User: The target is a Chryseobacterium ribosomal subunit interface protein, possibly one domain of it: MFDLPIEKAKILKQKTEDFKTKLNQEFITHSSSDKSIEIKISILGNIKEINTTASVDITHIIPLLNEAINEAKSIYEIRLAEMYQQEMKNLWNG

The starting nanobody is: DVQLQASGGGSVQAGGSLRLSCVASQNISDKTFGGWYRQVPGSQRERVALIYGEATQYAGSVEGRFTISRDNAKNSIYLQMNNLKPEDSAVYYCRAYFDRFYWGQGTQVTVSS

The predicted pose of the binder on its target:
């Protein structure tokens, strides 16, 4: 990877931080198959809400939490890669 | 609700190719998070390939052999699978995010040695 001029590198760093802040305000919902457990999680991976329709053993929630985190991570990584590709085009091609 | 219809599975000899198709009942775009997953009996579904905009990601076991693509005009996400191996045998599911995640029905891929 080529080193960017320091001015362009600072712009990219700021846009990356702004993008992460934006992603932390976007959410997905991950649900159990019967929808008795719903987890609302930001694209950055912060859990916002856990809703249940019944009393649920915490050990049953853990796998669903890990699944929700993995889903958010997958979206985060590809969204970040897409943003980076667009910003590199802008910084090098004008 | 969105429906995803996966197709294109079948039986093929090792070294062969298949192309899976997933047609969505809603318009798709560069902003549609999409992907293909697969599952063998007794295991969890595993990620195979993801697409968002022009960005793609692949599981290490399929990188260089599989290609995910999107055709917005046909509301379709594709998985081109080349140089197939017996370990690629599985039920393949497409997945996409609109207002929430949706799964397609599985399509069976069987690769014989």
């Amino acid at each position: 990877m080529f080193d960017l001029p320091i001015e362009k590198a600072k712009i990219l760093k700021q846009k990356t931080e702004d993008f992460k802040t934006k992603l932390n305000q976007e959410f997905i919902t991950h649900s159990s198959s019967d929808k008795s457990i719903e987890i609302k999680i930001s694209i950055l991976g912060n859990i916002k809400e856990i809703n249940t329709t019944a009393s649920v053993d915490i050990t049953h929630i853990i796998p669903l939490l890990n699944e929700a985190i993995n889903e958010a991570k997958s979206i985060y990584e590809i969204r970040l890669a897409e943003m980076y590709q667009q910003e590199m085009k802008n910084l090098w091609n004008g | 609700d969105v429906q995803l219809q996966a197709s294109g599975g079948g039986s093929v000899q090792a070294g062969g190719s298949l192309r899976l198709s997933c047609v969505a009942s809603q318009n798709i775009s560069d902003k549609t998070f999409g992907g293909w997953y697969r599952q063998v009996p007794g295991s969890q579904r595993e990620r195979v390939a993801l697409i968002y905009g022009e960005a793609t990601q692949y599981a290490g076991s399929v990188e260089g052999r599989f290609t995910i693509s999107r055709d917005n005009a046909k509301n379709s996400i594709y998985l081109q699978m080349n140089n197939l191996k017996p370990e690629d045998s599985a039920v393949y599911y497409c997945r996409a995010y609109f207002d929430r995640f949706y799964w397609g029905q599985g399509t069976q891929v069987t690769v014989s040695s």

Where do they meet?

Advisor: Mainly along a target helix, where binder Phe33, Tyr52 and Ala55 surround Ile78, and binder Arg95 forms a salt bridge with Glu71. CDR3 also reaches target strand residue Ile28. Numbering is sequential along each chain, not an antibody scheme. All structures and effects on binding here are a prediction model's presumably reasonable guesses, not measurements.

User: What does Y52R do?

Advisor: Tyr52 in CDR2 lies against target Ile78, Arg79 and Glu82, hydrogen-bonding to Arg79. The mutation is predicted to be deleterious. No reliable pose emerges, but replacing a ring with a positive charge beside Arg79 plausibly costs packing and adds repulsion.

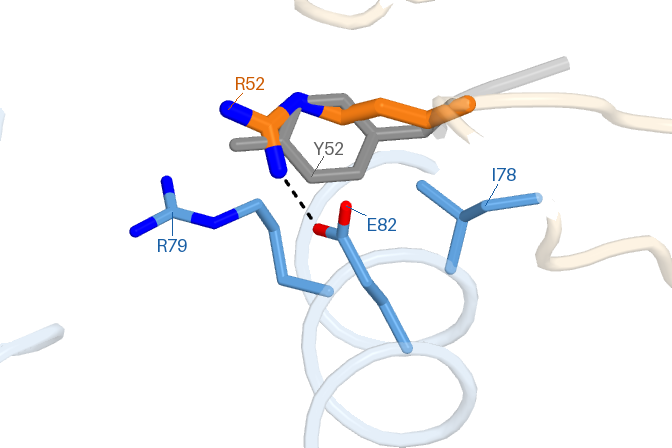
Y52R, with the old side chain gray, the new one orange, and target Ile78, Arg79 and Glu82 blue. Each close-up shows one of several predicted models, with close polar atoms joined by dashes; the discussion ignores those that don't recur across predictions.

User: And A55L with R100G?

Advisor: Ala55 in CDR2 touches target Ile78 and Glu82, while Arg100 in CDR3 sits near the similarly charged target Lys35. This variant is expected to be a weaker binder. It cannot be placed confidently; leucine may crowd the helix, or glycine may loosen the loop.

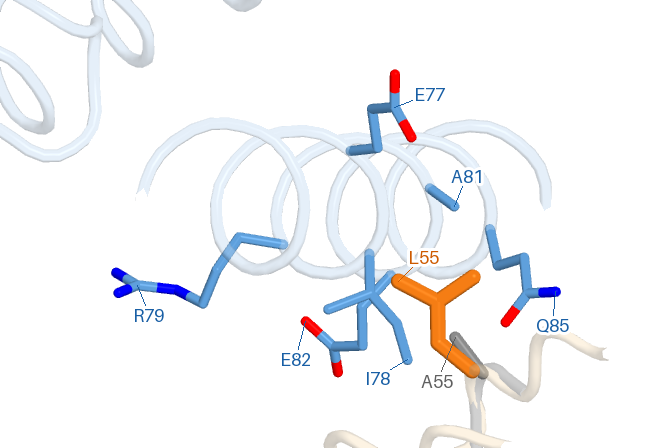
A55L, overlaid on the earlier pose, near target Ile78, Ala81 and Glu82.

User: What about F33V with I51F?

Advisor: Phe33 in CDR1 covers target Ser74, Ile75 and Ile78; Ile51 in CDR2 only grazes Ile78. The pair is predicted to be damaging. Without a dependable pose, contacts cannot explain why.

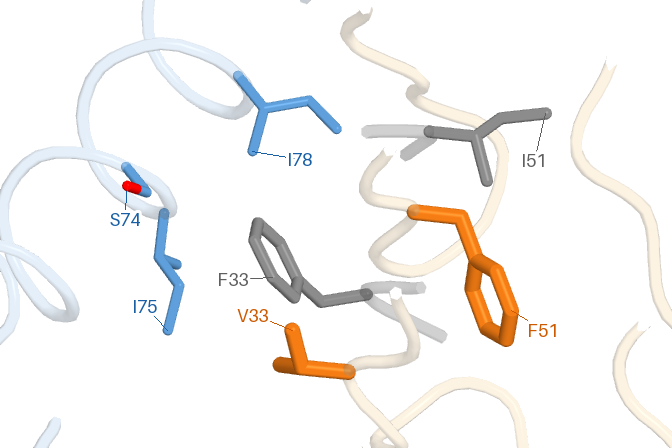
F33V and I51F beside target Ser74, Ile75 and Ile78.

User: How does Y97T fare?

Advisor: Tyr97 in CDR3 rests on target Ile28. The mutation is predicted to be beneficial, making this variant the template for further mutations. Thr97 keeps Ile28, reaches Ile75 and hydrogen-bonds to Glu71. Binder Asp99 pairs its backbone with target Thr29, and Arg100 leaves Lys35 for Thr29, though binder Phe101 loses Ile75. A smaller residue probably lets the loop settle against the strand.

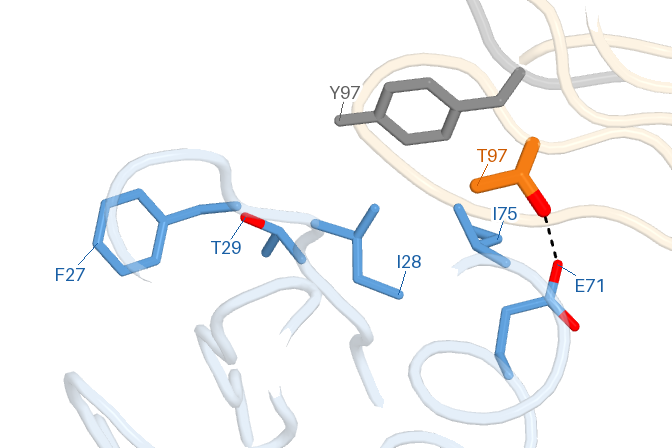
Y97T among target Ile28, Thr29, Glu71 and Ile75.

User: What about K31E with T97L?

Advisor: Lys31 in CDR1 has no consistent target contact, while Thr97 meets Ile28, Ile75 and Glu71. The variant is expected to be a much weaker binder than the template. Its pose is uncertain, and the charge reversal cannot be separated from the loss of threonine's hydroxyl.

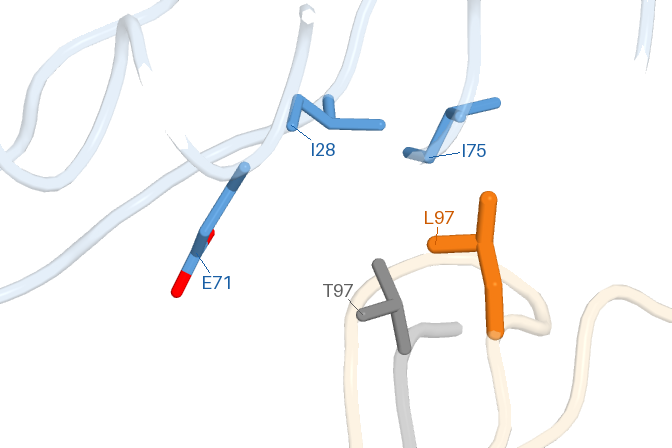
T97L near target Ile28, Glu71 and Ile75.

User: And L50E with Q57I?

Advisor: In CDR2, Leu50 brushes target Ser74 and Ile78, and Gln57 leans on Ile78. The pair is predicted to be advantageous and joins the template. Glu50 stays peripheral, while Ile57 spans Glu77 and Ile78. Added nonpolar packing may outweigh three lost contacts: binder Asp1, Phe33 and Arg47 with target Lys35, Glu71 and Ser74, respectively. Neither mutation can be credited alone.

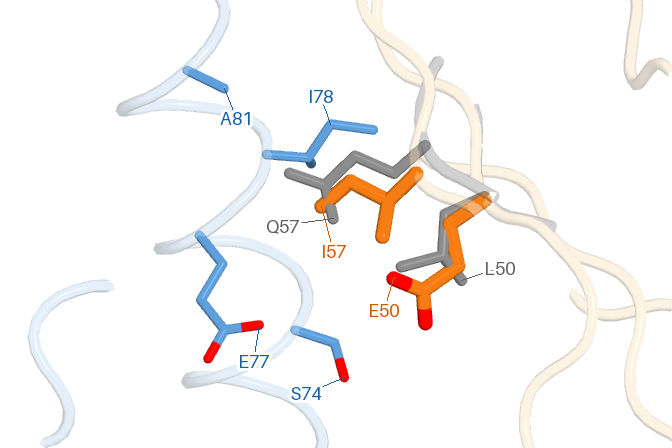
Q57I and L50E along target Ser74, Glu77 and Ile78.

User: What does I57L do?

Advisor: Ile57 sits against target Glu77 and Ile78. The swap is predicted to be strongly deleterious. Leu57 keeps only Glu77, while binder Tyr52 loses Glu82 and Thr97 loses Ile75. In this template, side-chain branching seems to affect how the whole binder sits.

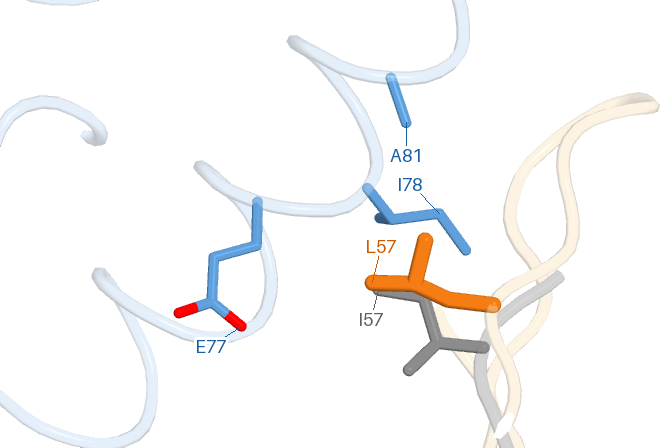
I57L beside target Glu77, Ile78 and Ala81.

User: How about E54H with T97I?

Advisor: Glu54 in CDR2 skims target Glu82 and Lys89, and Thr97 touches Ile75. The combination is predicted to be neutral, so the template stays. The pose differs: the His54 backbone hydrogen-bonds to target Glu71, and Ile97 meets Ile78. That says little about either residue in the template's arrangement.

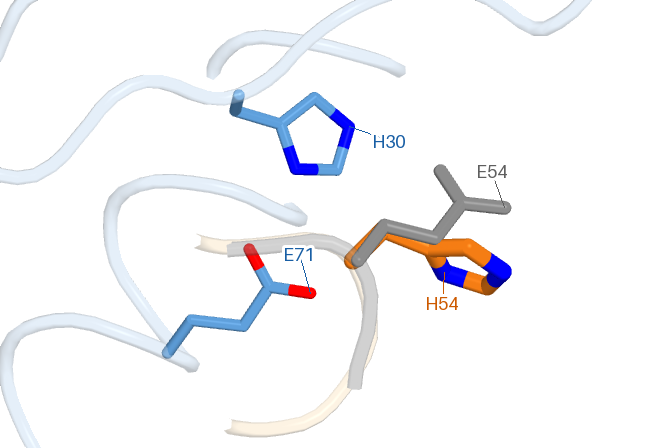
E54H near target His30 and Glu71, with the old binder overlaid on the new pose.

User: And Y52W?

Advisor: Tyr52 still contacts target Ile78, Arg79 and Glu82. Tryptophan is predicted to be tolerated, but is not carried forward. It retains all three partners without the Arg79 hydrogen bond, suggesting that a broad aromatic surface is the main requirement.

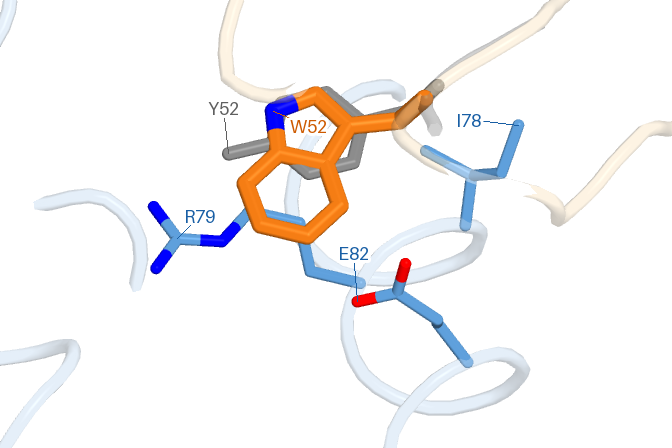
Y52W against target Ile78, Arg79 and Glu82.

User: What happens with F101L?

Advisor: Phe101 in CDR3 lies on target Glu71. The mutation is predicted to be severely damaging. Leu101 scarcely reaches His30 and Glu71. Binder Tyr52 gains Ile75 but loses Glu82 and its Arg79 hydrogen bond; Thr97 loses Ile75, and Asp99 gains a salt bridge to Lys35. The ring probably helps orient the binder.

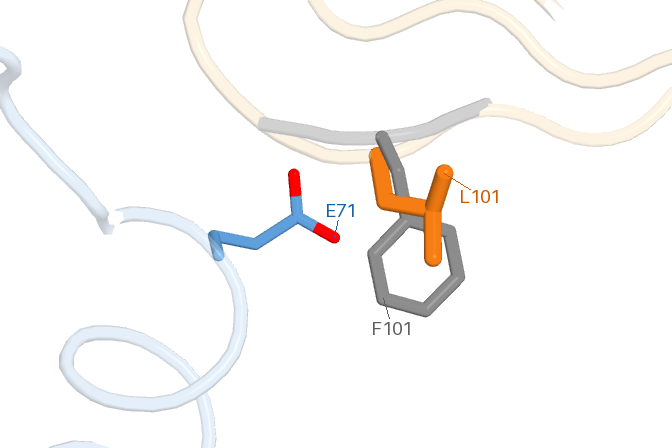
F101L near target Glu71, with the old binder overlaid on the new pose.

User: And E50D with R100G?

Advisor: Glu50 lightly contacts target Ser74 and Ile78. Arg100 now rests on target Thr29, hydrogen-bonds to Ser31 and forms a salt bridge with Glu38. This variant is expected to be a weaker binder. Asp50 keeps the same light contacts, while Gly100 merely grazes Thr29, so losing arginine's network is the likelier cause.

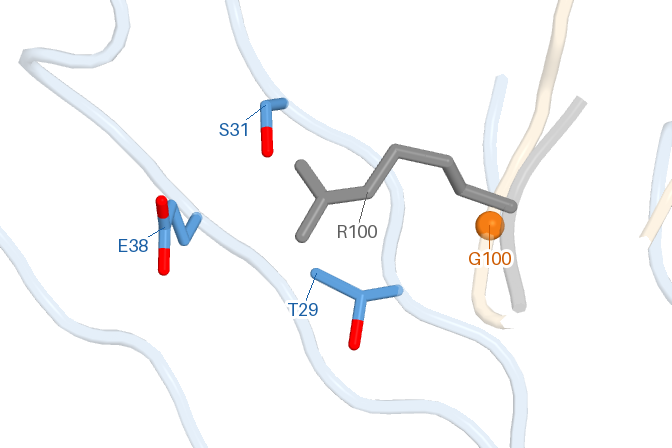
R100G beside target Thr29, Ser31 and Glu38.

User: What about I51L with T56S?

Advisor: Both CDR2 residues only brush target Ile78. The pair is predicted to be highly deleterious. No trustworthy pose is available to explain it; perhaps these beta-branched residues support the loop's shape.

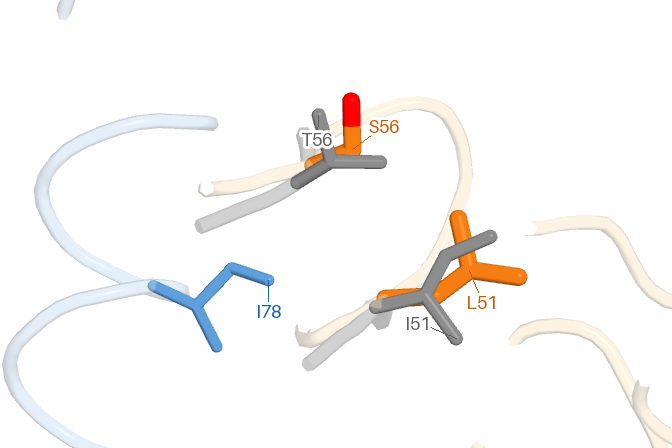
I51L and T56S near target Ile78.

User: How does F33L with R100L fare?

Advisor: Phe33 covers target Ser74, Ile75 and Ile78, and Arg100 engages Thr29, Ser31 and Glu38. The variant is expected to be a far weaker binder. Its placement is unresolved. Leucine cannot reproduce arginine's polar bonds, though removing the ring at 33 may also contribute.

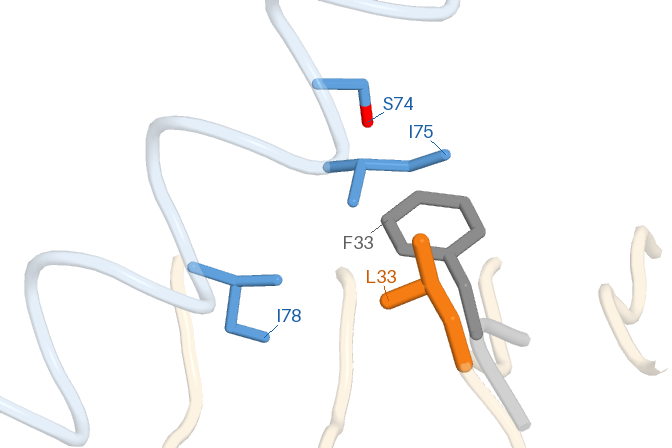
F33L beside target Ser74, Ile75 and Ile78.

User: And E50L with I57L?

Advisor: Glu50 skims target Ser74 and Ile78, while Ile57 lies across Glu77 and Ile78. Together the mutations are predicted to be neutral, leaving the template unchanged. Leu50 sits against Ser74, and Leu57 holds both Glu77 and Ile78. Binder Asp1, Phe33 and Arg47 regain their earlier contacts, while Tyr52 loses its Arg79 hydrogen bond. Compared with I57L alone, Leu50 appears to compensate, so these positions are probably coupled.

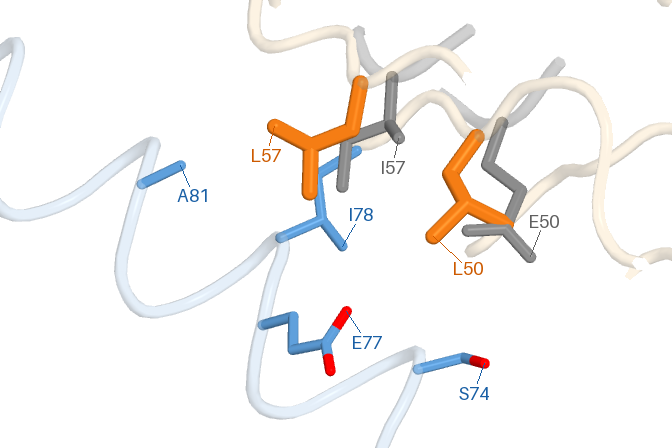
I57L and E50L along target Ser74, Glu77 and Ile78.

User: What about F33I with T97L?

Advisor: Phe33 contacts target Ser74, Ile75 and Ile78, and Thr97 touches Ile75. This variant is expected to be a much stronger binder and becomes the template. Ile33 meets Ile75, Ile78 and Arg79, while Leu97 bridges Ile28 and Ile75. The two aliphatic side chains plausibly fit the target's isoleucines together. T97L also appears in the unfavorable K31E variant, so its surroundings may matter, and the credit belongs to the pair.

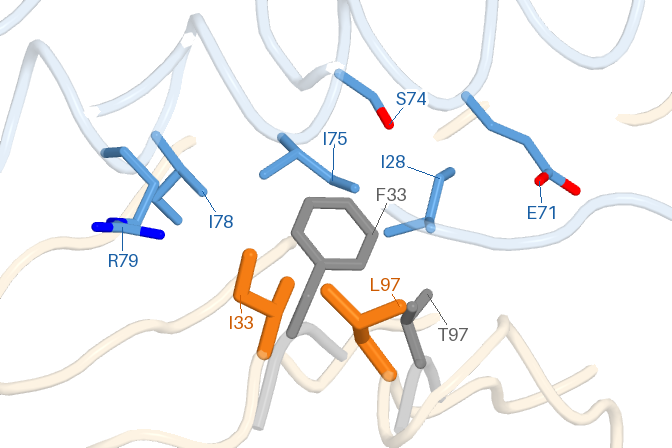
F33I and T97L among target Ile28, Ile75, Ile78 and Arg79.

User: What does Y52K do?

Advisor: Tyr52 covers target Ile78, Arg79 and Glu82 and hydrogen-bonds to Arg79. Lysine is predicted to be damaging. It forms a salt bridge with Glu82, but loses Ile78 and brings positive charge near Arg79. Binder Ala55 gains a backbone hydrogen bond to Gln85, while Ile33, Leu97 and Asp99 lose their contacts with target Arg79, Ile28 and Thr29, respectively. As with arginine, repulsion and poorer packing are the likely costs.

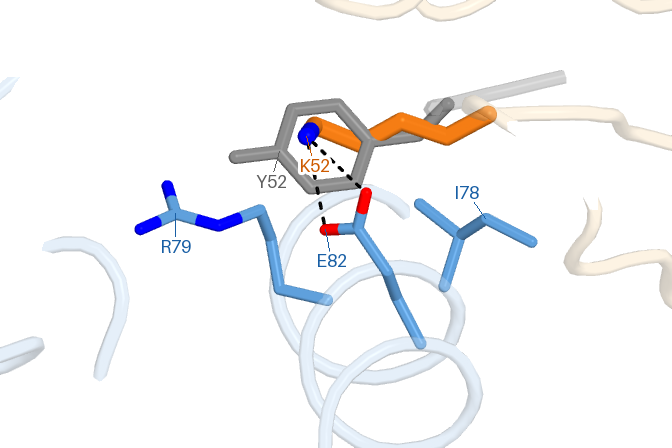
Y52K beside target Ile78, Arg79 and Glu82.

User: Which design comes out best?

Advisor: The one carrying F33I, L50E, Q57I and Y97L, which has a confidently modelled interface and is expected to be a far stronger binder than the start: DVQLQASGGGSVQAGGSLRLSCVASQNISDKTIGGWYRQVPGSQRERVAEIYGEATIYAGSVEGRFTISRDNAKNSIYLQMNNLKPEDSAVYYCRALFDRFYWGQGTQVTVSS

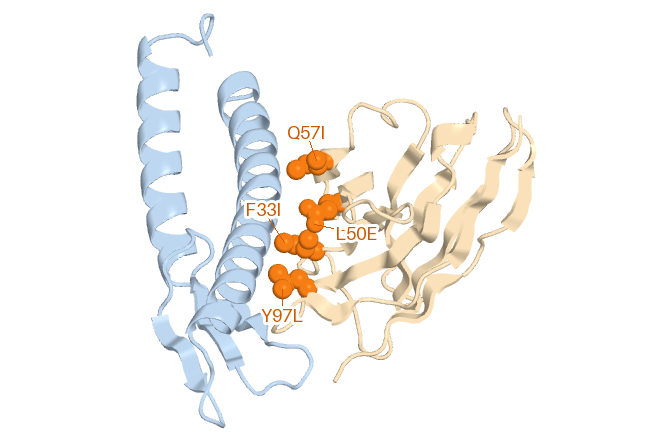
The final complex, with the target pale blue, the binder pale orange and the mutated side chains as orange spheres.

User: What does this target want from a binder?

Advisor: The predictions favor well-fitted nonpolar cover for target Ile28, Ile75 and Ile78: binder Ile33 together with Leu97, an aromatic ring at 52, and isoleucine at 57, where leucine is tolerated alongside Leu50 but not Glu50. They also favor keeping binder Phe101 against target Glu71, the Asp99 backbone paired with Thr29, and Arg100 reaching Ser31 and Glu38.

They disfavor positive charge at binder position 52 and trading the ring at 101 for leucine. On the less certain evidence of paired mutations, they also argue against replacing Arg100 or disturbing Lys31, Ile51 and Thr56, even though those three make little contact with the target.